Researcher: A tryptophan stands out at this site on a DegT/DnrJ/EryC1/StrS family aminotransferase, among helices and loops bearing several phenylalanines.

The target is: MEKIPVFAPHIHIDTLKHLTDALNIGWLGMGAITKEFEERIATFLGLDNRYVVATNTGTSALHLALRVAGIGPGDEVITPSFNYVADHQAIRMTGANVVMCDIRDDNLGIDCEKAELLITEKTKVIIPLHFAGIPCDQTGVYQLAEKYGLRVIEDAMHAFGTTINKRKMGSYGDITCFSFDPVKIITSIDGGCVVVNSLEEVQRLHRMRLLGVDKDTTERYKNQVRHVFLET

The starting minibinder, of 86 residues, is: SPPFTREQLMKIALEAFTGILEMWAAGPDEEGMRDIDAAARFLERVASVIRNGEEATADDIRRLLDEAGVSEDFRRRIEAVIRKFQ

Here is the predicted structure of the unmutated complex.
């Protein structure tokens, strides 16, 4: 399989430098400002009984979402065969197995008919990708999740602000992950968030932030990038 | 004017971030993307001040807005925050 490192840290070295620097201002460490940040996102998305938890990056948002969904060694996570390298990294960091599923030609999103054939008793999560902000077949994904008892973690890293049937992405569904580091559009902020349906999940996400799980994920990613920035 | 506190600078950064999100969600054309890039340069400069523990007055922030070449609407957004602190 050909590598897709184009979306890795080296794609936009100047952009990554700016975002890394902005991330280091401690905004996740200032409780009131972090809460205000989460509220601005919730207001923008028009959330009702759904909650925003800020993360250091989009990659850590996906990793924390997998952990809050209870993913660990022995579990299987279905993901599109064409996705961002960081998504596979987030899954592997839980110890779970990546199960790649073919995509559709029309939207480059997961092919639900083929995904169904990959479901086993080990399958716990399906991660549809809204590639380049183009919505996947959400209806098909949620029908599979209902039928087989799966959690859905929508990778909406590049779909923040996208509207489907007059509702903003993330305002409905199971778990949604956003990035504020879209390679081509916003270059100033490295960050992400997870949108969840329950306060219990919010509390678990907050605990993982307090224990440094979010920072640990970010440090692994940044160590590759930071080495380049700090030496130049 | 006295320099802004770290908390005040963080709120200026937050408002800049919010403005970038709103511009992005509006579906910007090429000019709108240049406005987002300018706002991002401003935000990075404010982040640098915060990270380095440097002092910045209202006039310093206004100078950063000028240097970044931000849009009129974005400038007004940041000015409203500055005025709340004065």
């Amino acid at each position: 399989m050909e590598k897709i490192p184009v979306f890795a840290p080296h794609i936009h070295i100047d952009t990554l430098k700016h975002l890394t620097d902005a991330l280091n201002i401690g905004w996740l460490g200032m409780g009131a400002i972090t809460k205000e940040f989460e509220e601005r996102i919730a207001t923008f998305l028009g959330l009702d009984n759904r909650y925003v938890v800020a993360t250091n990056t989009g990659t850590s948002a996906l990793h924390l979402a997998l952990r809050v969904a209870g993913i660990g060694p022995g579990d299987e996570v279905i993901t599109p065969s064409f996705n961002y390298v960081a998504d596979h990294q987030a899954i592997r960091m839980t110890g779970a197995n990546v199960v790649m599923c073919d995509i559709r030609d029309d939207n480059l999103g997961i092919d639900c008919e083929k995904a169904e054939l990959l479901i086993t008793e080990k399958t716990k999560v399906i991660i549809p990708l809204h590639f380049a902000g183009i919505p996947c077949d959400q209806t098909g994904v949620y029908q599979l999740a209902e039928k087989y008892g799966l959690r859905v973690i929508e990778d909406a890293m590049h779909a923040f602000g996208t509207t489907i049937n007059k509702r903003k992405m993330g305002s409905y569904g199971d778990i949604t992950c956003f990035s504020f580091d879209p390679v081509k559009i916003i270059t100033s902020i490295d960050g992400g968030c997870v949108v969840v349906n329950s306060l219990e999940e919010v509390q678990r996400l907050h605990r993982m932030r307090l224990l440094g799980v979010d920072k640990d994920t970010t440090e692994r990613y940044k160590n590759q990038v930071r080495h380049v920035f700090l030496e130049t | 004017s006295p320099p802004f506190t770290r908390e005040q600078l963080m709120k200026i950064a937050l408002e800049a971030f919010t403005g970038i999100l709103e511009m992005w969600a509006a579906g910007p054309d090429e000019e709108g993307m240049r406005d987002i890039d300018a706002a991002a340069r401003f935000l990075e400069r404010v982040a640098s001040v915060i990270r380095n523990g440097e002092e910045a007055t209202a006039d310093d922030i206004r100078r950063l807005l000028d240097e970044a070449g931000v849009s009129e609407d974005f400038r007004r957004r940041i000015e409203a925050v500055i005025r709340k602190f004065q």

Modeller: Every structure and outcome here is predicted from modelled complexes, not measured. Each mutant is compared with the template, the best binder so far.

Researcher: Does Met10Glu/Phe17Leu, in the binder's first helix, bind more tightly or more loosely?

Modeller: More loosely, by prediction. Met10 rests against the target's Ile25, Trp27, Met30 and Ile33, and Phe17 against its Phe37. The mutant has no reliable placement. A charge probably suits that greasy patch poorly, though the replacements aren't tested separately.

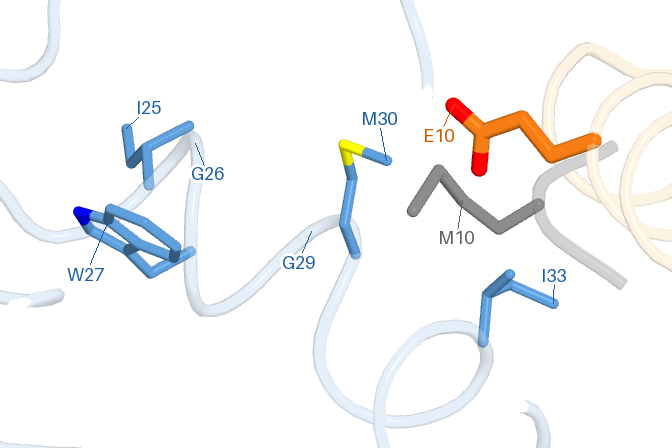
Met10Glu near target Ile25, Trp27, Met30 and Ile33, with the old side chain gray, the new orange and target residues blue. Only one of the repeated predictions is pictured each time, with dashes for its possible hydrogen bonds; the text goes by what most predictions agree on, which may be fewer bonds.

Researcher: Any binding penalty from Leu14Gln/Ala40Thr?

Modeller: Yes, a large predicted one, and the pose becomes uncertain. Leu14 lies against target Trp27, Glu36, Phe37 and Arg40, while binder Ala40, in the second helix, has no stable contact. Making position 14 polar is the likelier cause.

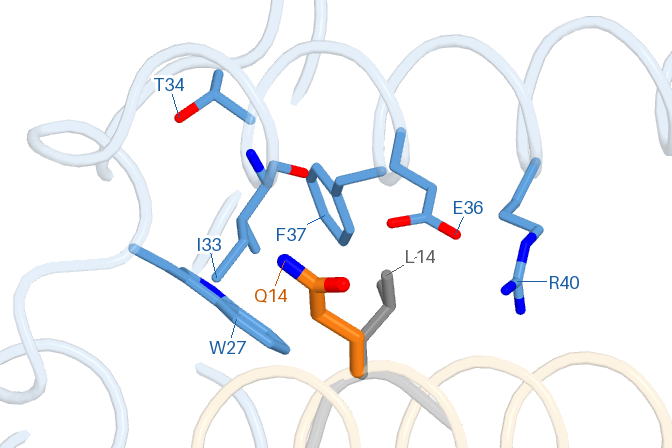
Leu14Gln overlaid on the template's pose, near target Trp27, Glu36, Phe37 and Arg40.

Researcher: Is Lys11Arg/Arg51Gly a help or a hindrance?

Modeller: Neither, in the model, so the template stays. Arg11 gains a salt bridge to target Glu36 and contact with Ile33, while Gly51 gives up a hydrogen bond to the target's Asp21 backbone. Gains and losses may cancel as the binder shifts.

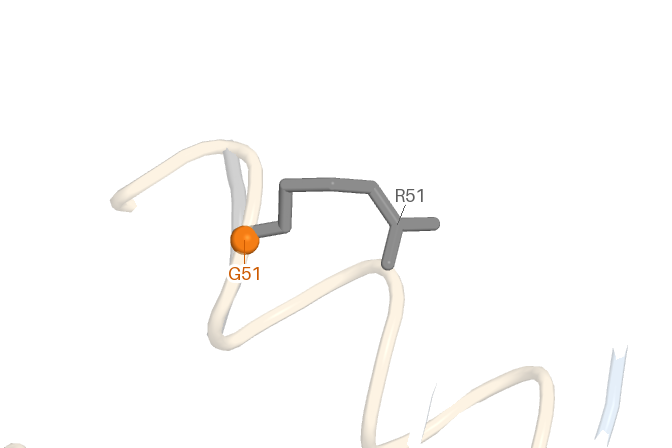
Arg51Gly, with the old binder overlaid on the new pose and no target residue close enough to draw.

Researcher: Claim: Glu7Lys/Met10Gln/Phe17His/Glu44Gln beats the template. Agree?

Modeller: Disagree; it is predicted to bind worse. In the template, Glu7 grazes target Ile33 and Glu44 meets target His18, while Met10 and Phe17 cover hydrophobic surface. Making both of those polar may cost too much packing, but there is no trustworthy pose to confirm it.

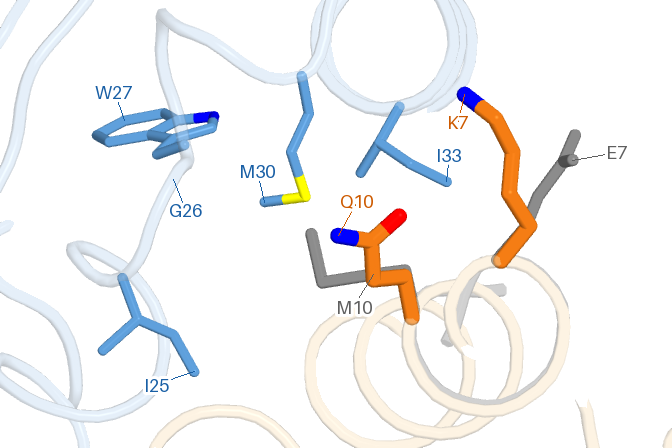
Met10Gln and Glu7Lys near target Ile25, Trp27, Met30 and Ile33.

Researcher: Does Phe17Leu/Thr18Met weaken or strengthen binding?

Modeller: It strengthens predicted binding and becomes the template. Leu17 still touches target Phe37. Position 18 trades a hydrogen bond to target Arg40 for packing against Phe37, Arg40 and Ile41, and the shifted binder brings Glu22 onto target Phe44. Methionine's long, flexible chain plausibly suits this largely nonpolar helix face.

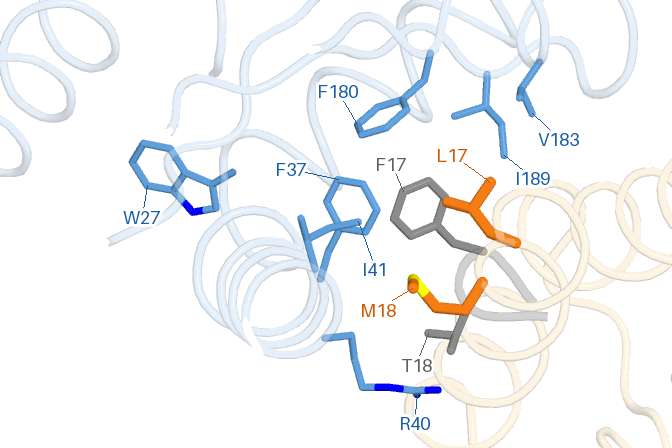
Phe17Leu and Thr18Met near target Phe37, Arg40 and Ile41.

Researcher: Is Glu22Trp/Ile36Gly tighter or looser?

Modeller: Looser, as modelled. Trp22 meets target Phe44 just as glutamate does, while Gly36 loses isoleucine's packing on target Ile186. The ring finds no new partner, and glycine may also destabilize the second helix.

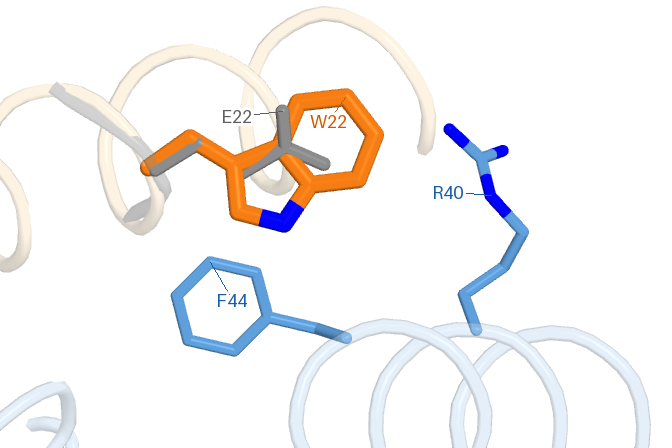
Glu22Trp near target Arg40 and Phe44, with the old binder overlaid on the new pose.

Researcher: Does Ala40Met/Arg77Gln carry a penalty?

Modeller: Yes, a predicted penalty. Gln77, in the fourth helix, removes a positive charge near target Arg40, which ought to help. But binder position 40 moves from target Ile186 to Thr15 and Leu19, suggesting that methionine's bulk displaces the second helix.

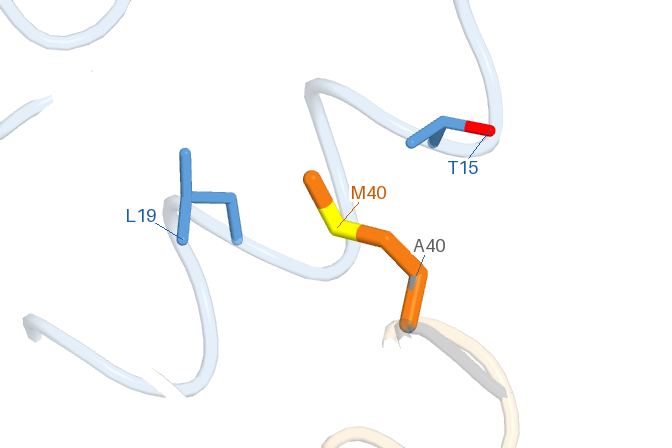
Ala40Met near target Thr15 and Leu19, with the old binder overlaid on the new pose.

Researcher: Your verdict on Lys11Arg/Leu21Trp?

Modeller: A hindrance to computed binding. Arg11 pairs with target Glu36, and Trp21 adds target Phe44 and Phe160 to leucine's partners, Phe37 and Phe180. However, binder Leu17 and Met18 both leave target Phe37, so the large ring may pry its neighbours away.

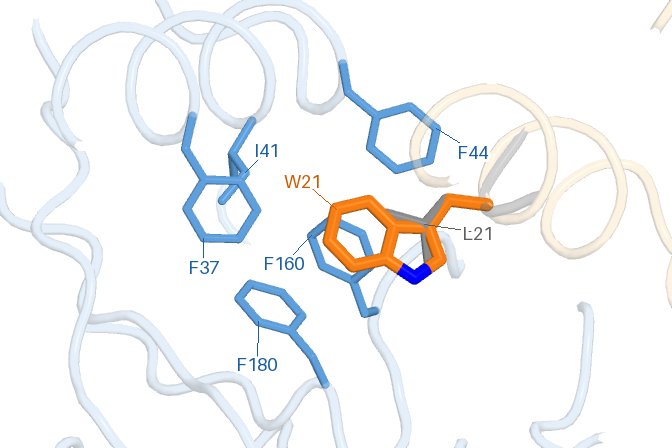
Leu21Trp among target Phe37, Phe44, Phe160 and Phe180, with the old binder overlaid on the new pose.

Researcher: Suppose I say Glu7Phe/Ala47His binds better.

Modeller: The predictions agree, and it becomes the template. Neither old residue has a lasting contact. Now Phe7 rests on target Ile33 and His47 on target Trp27, so both helices gain a ring that probably covers more nonpolar surface.

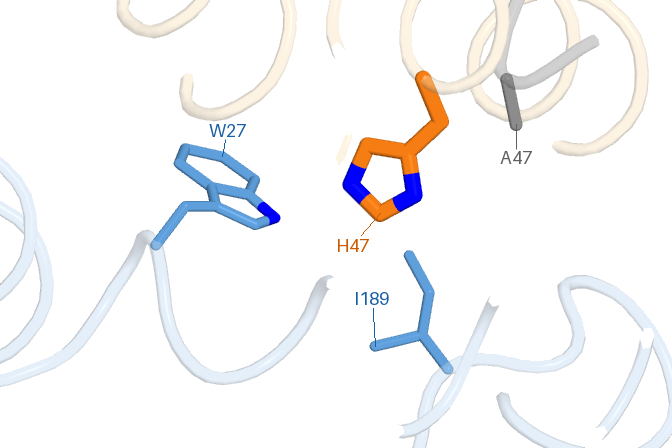
Ala47His near target Trp27 and Ile189.

Researcher: Does Ile20Leu/Ala40Glu strengthen or weaken the interaction?

Modeller: It weakens it in the model. Position 20 slips from packing on target Val183 to brushing it, and position 40 loses target Thr187. Either the altered branching or the longer, charged side chain may fit this loop poorly.

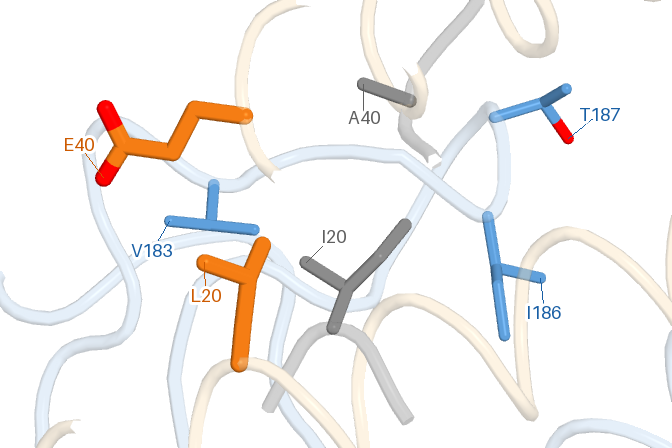
Ile20Leu and Ala40Glu near target Val183, Ile186 and Thr187.

Researcher: Does Phe7Tyr/Glu22Asp hold more tightly or more loosely?

Modeller: Far more loosely, by prediction. Tyr7 keeps target Ile33, but the shorter Asp22 hardly reaches target Phe44. The binder shifts, taking Ile20 off target Val183 and Leu21 off target Phe37. Lost reach could contribute, though the added hydroxyl isn't ruled out.

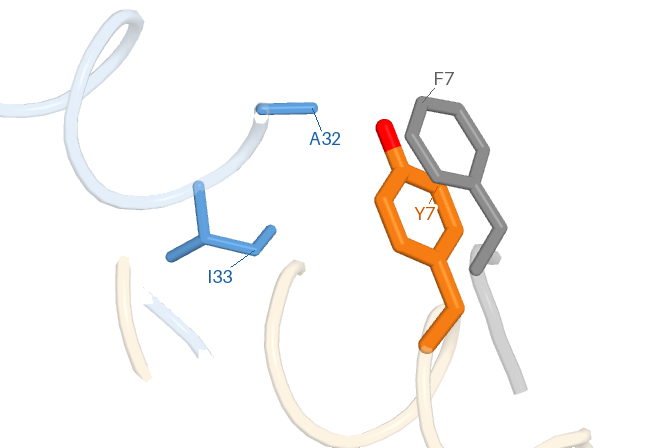
Phe7Tyr near target Ala32 and Ile33.

Researcher: Any penalty from Met10Gln/Leu21Ile/Asp37Glu/Glu44Gln?

Modeller: None; it is a predicted bonus, and all four enter the template. Ile21 keeps target Phe37 and Phe180 and adds Ile41 and Phe160. The longer Glu37 settles on target Ile186, and Gln44 skims target Thr187 and Ser188. Gln10 retains target Ile33 but loses Trp27. A closer fit among the phenylalanines is plausible, but no single replacement can take the credit.

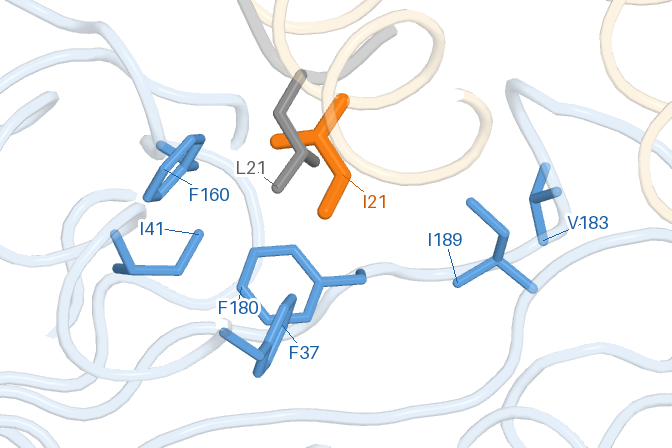
Leu21Ile among target Phe37, Ile41, Phe160 and Phe180.

Researcher: Does Leu14Val/Ile36Thr help or hinder?

Modeller: It greatly hinders predicted binding. Leu14 presses on target Glu36 and Phe37, whereas valine only grazes Ile33 and Glu36. Binder position 36 makes little contact either way. Valine seems too short, and both new residues are relatively poor helix formers.

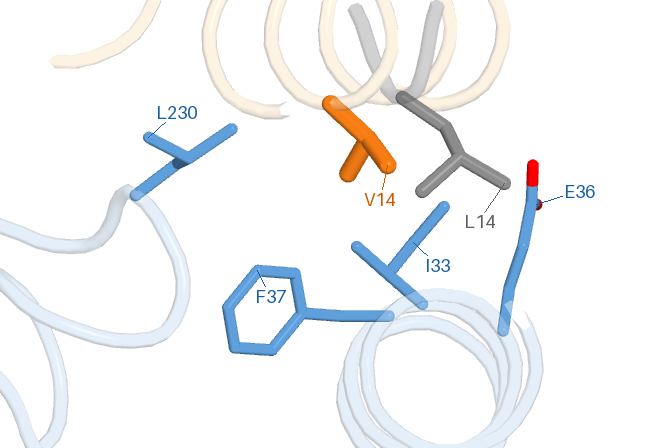
Leu14Val near target Ile33, Glu36 and Phe37.

Researcher: Claim: Glu15Asp/Ala25Val/Ile36Leu/Gln44Arg is the better binder.

Modeller: Disagree; it is computed to be worse. Asp15 keeps the salt bridge to target Arg40, and Val25 adds target Gly161 to Phe44 and Phe160, while binder Leu36 and Arg44 find no steady partner. Ile21 loses target Phe37 and Glu22 loses target Phe44, perhaps because valine crowds that end of the helix.

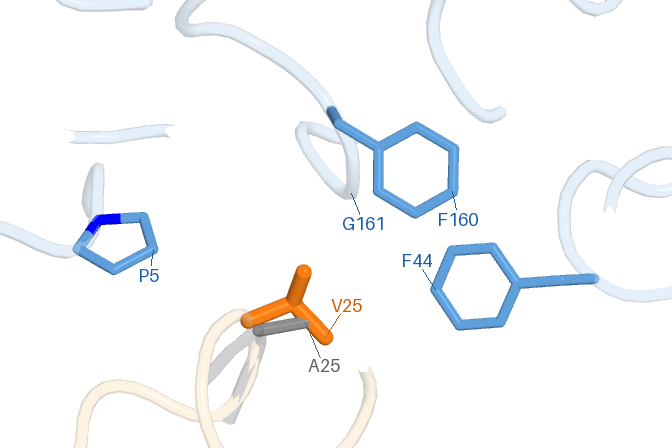
Ala25Val near target Phe44, Phe160 and Gly161, with the old binder overlaid on the new pose.

Researcher: Does Glu15Gly/Trp24Asp weaken or strengthen binding?

Modeller: It sharply weakens predicted binding, leaving no dependable pose. The replacements remove Glu15's salt bridge to target Arg40 and Trp24's packing on target Phe160 and Phe180. Glycine may also loosen the helix, and aspartate may be repelled by target Asp181.

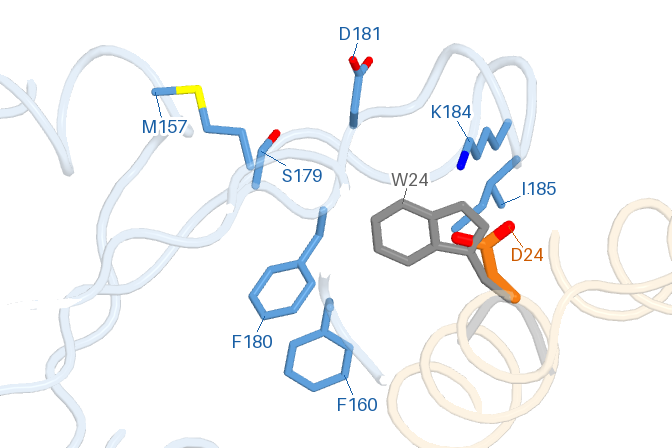
Trp24Asp overlaid on the template's pose, near target Phe160, Phe180 and Asp181.

Researcher: Tighter or looser with Leu17Tyr/Trp24Lys?

Modeller: Tighter, as modelled, and both join the template. Leu17 touches target Phe37 and Ile189; tyrosine spans Trp27, Phe37, Phe180 and Pro182 and hydrogen-bonds to the Phe180 backbone. Lys24 exchanges aromatic packing for hydrogen bonds to the backbone of target Asp181 and Pro182. Both appear to supply donors that this loop can use.

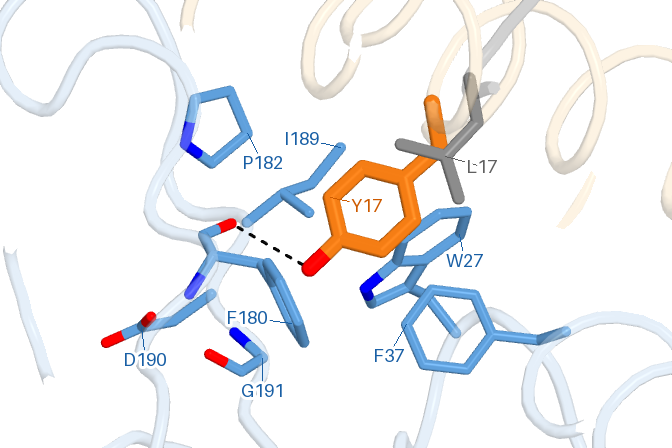
Leu17Tyr among target Trp27, Phe37, Phe180 and Pro182.

Researcher: Is there a cost to Leu14Ala/Glu37Asp?

Modeller: Yes, a heavy predicted one, with no convincing placement. Leu14 now nestles among target Leu28, Ile33, Glu36 and Phe37, and Glu37 lies on target Ile186. Shortening both probably leaves gaps under both helices.

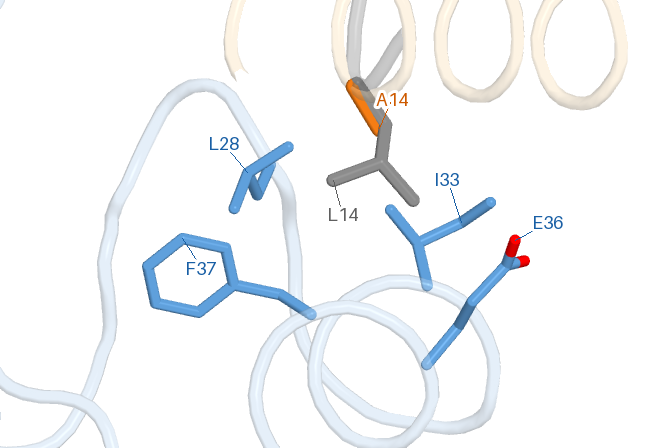
Leu14Ala overlaid on the template's pose, near target Leu28, Ile33, Glu36 and Phe37.

Researcher: And Tyr17Trp/Gln44Thr: help, hindrance or neither?

Modeller: A major hindrance, by prediction. Trp17 keeps target Phe37 and Phe180 and gains Val183, but loses Trp27, Pro182 and the backbone hydrogen bond. Thr44 loses glutamine's contact with target Thr187 and its bond to the Ser188 backbone. Tryptophan's shape and threonine's short reach may both be at fault.

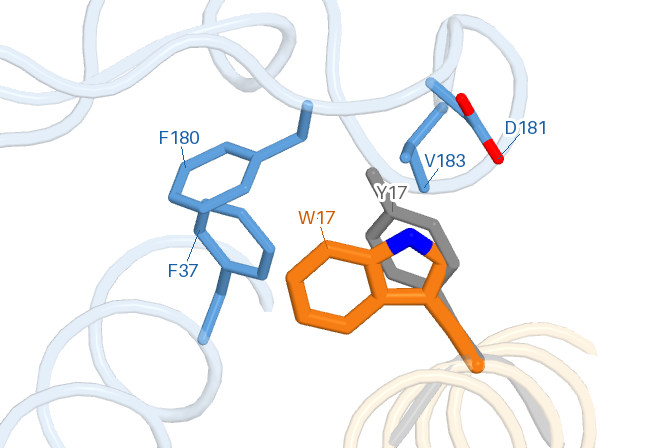
Tyr17Trp near target Phe37, Phe180 and Val183, with the old binder overlaid on the new pose.

Researcher: Which design is best overall?

Modeller: The template carrying Glu7Phe/Met10Gln/Phe17Tyr/Thr18Met/Leu21Ile/Trp24Lys/Asp37Glu/Glu44Gln/Ala47His. It is predicted to bind far better than the start, with a confidently modelled interface.

Its sequence is: SPPFTRFQLQKIALEAYMGIIEMKAAGPDEEGMRDIEAAARFLQRVHSVIRNGEEATADDIRRLLDEAGVSEDFRRRIEAVIRKFQ

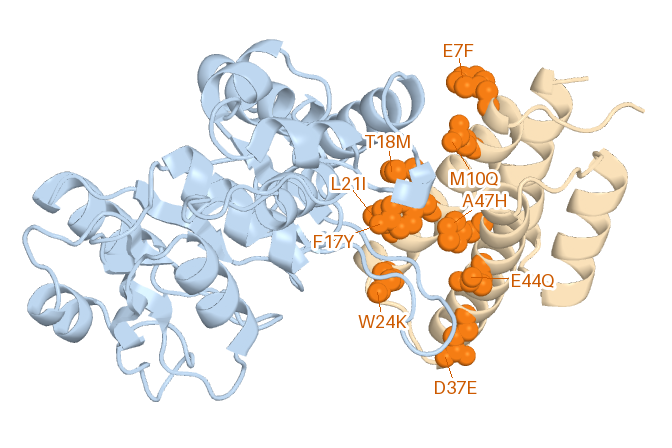
The final complex, with the target pale blue, the binder pale orange and side chains that differ from the start as orange spheres.

Researcher: What does this target want from a binder?

Modeller: The predictions favor a first helix that surrounds target Phe37 with Leu14, Tyr17, Met18 and Ile21. Along that helix, Phe7 covers target Ile33, Glu22 and Ala25 meet target Phe44, and Lys11 and Glu15 pair with target Glu36 and Arg40. From the second helix, His47 covers target Trp27 and Glu37 reaches target Ile186. They also favor side chains that hydrogen-bond to the target's loop backbone, as binder Tyr17, Lys24 and Gln44 do.

Because the replacements come in groups, the cautions are inferences. Above all, the predictions disfavor a shorter or polar residue at binder position 14. They also argue against tryptophan at 17 or 21, extra bulk at 25 or 40, aspartate at 22 or 24, and glycine at 15 or 36.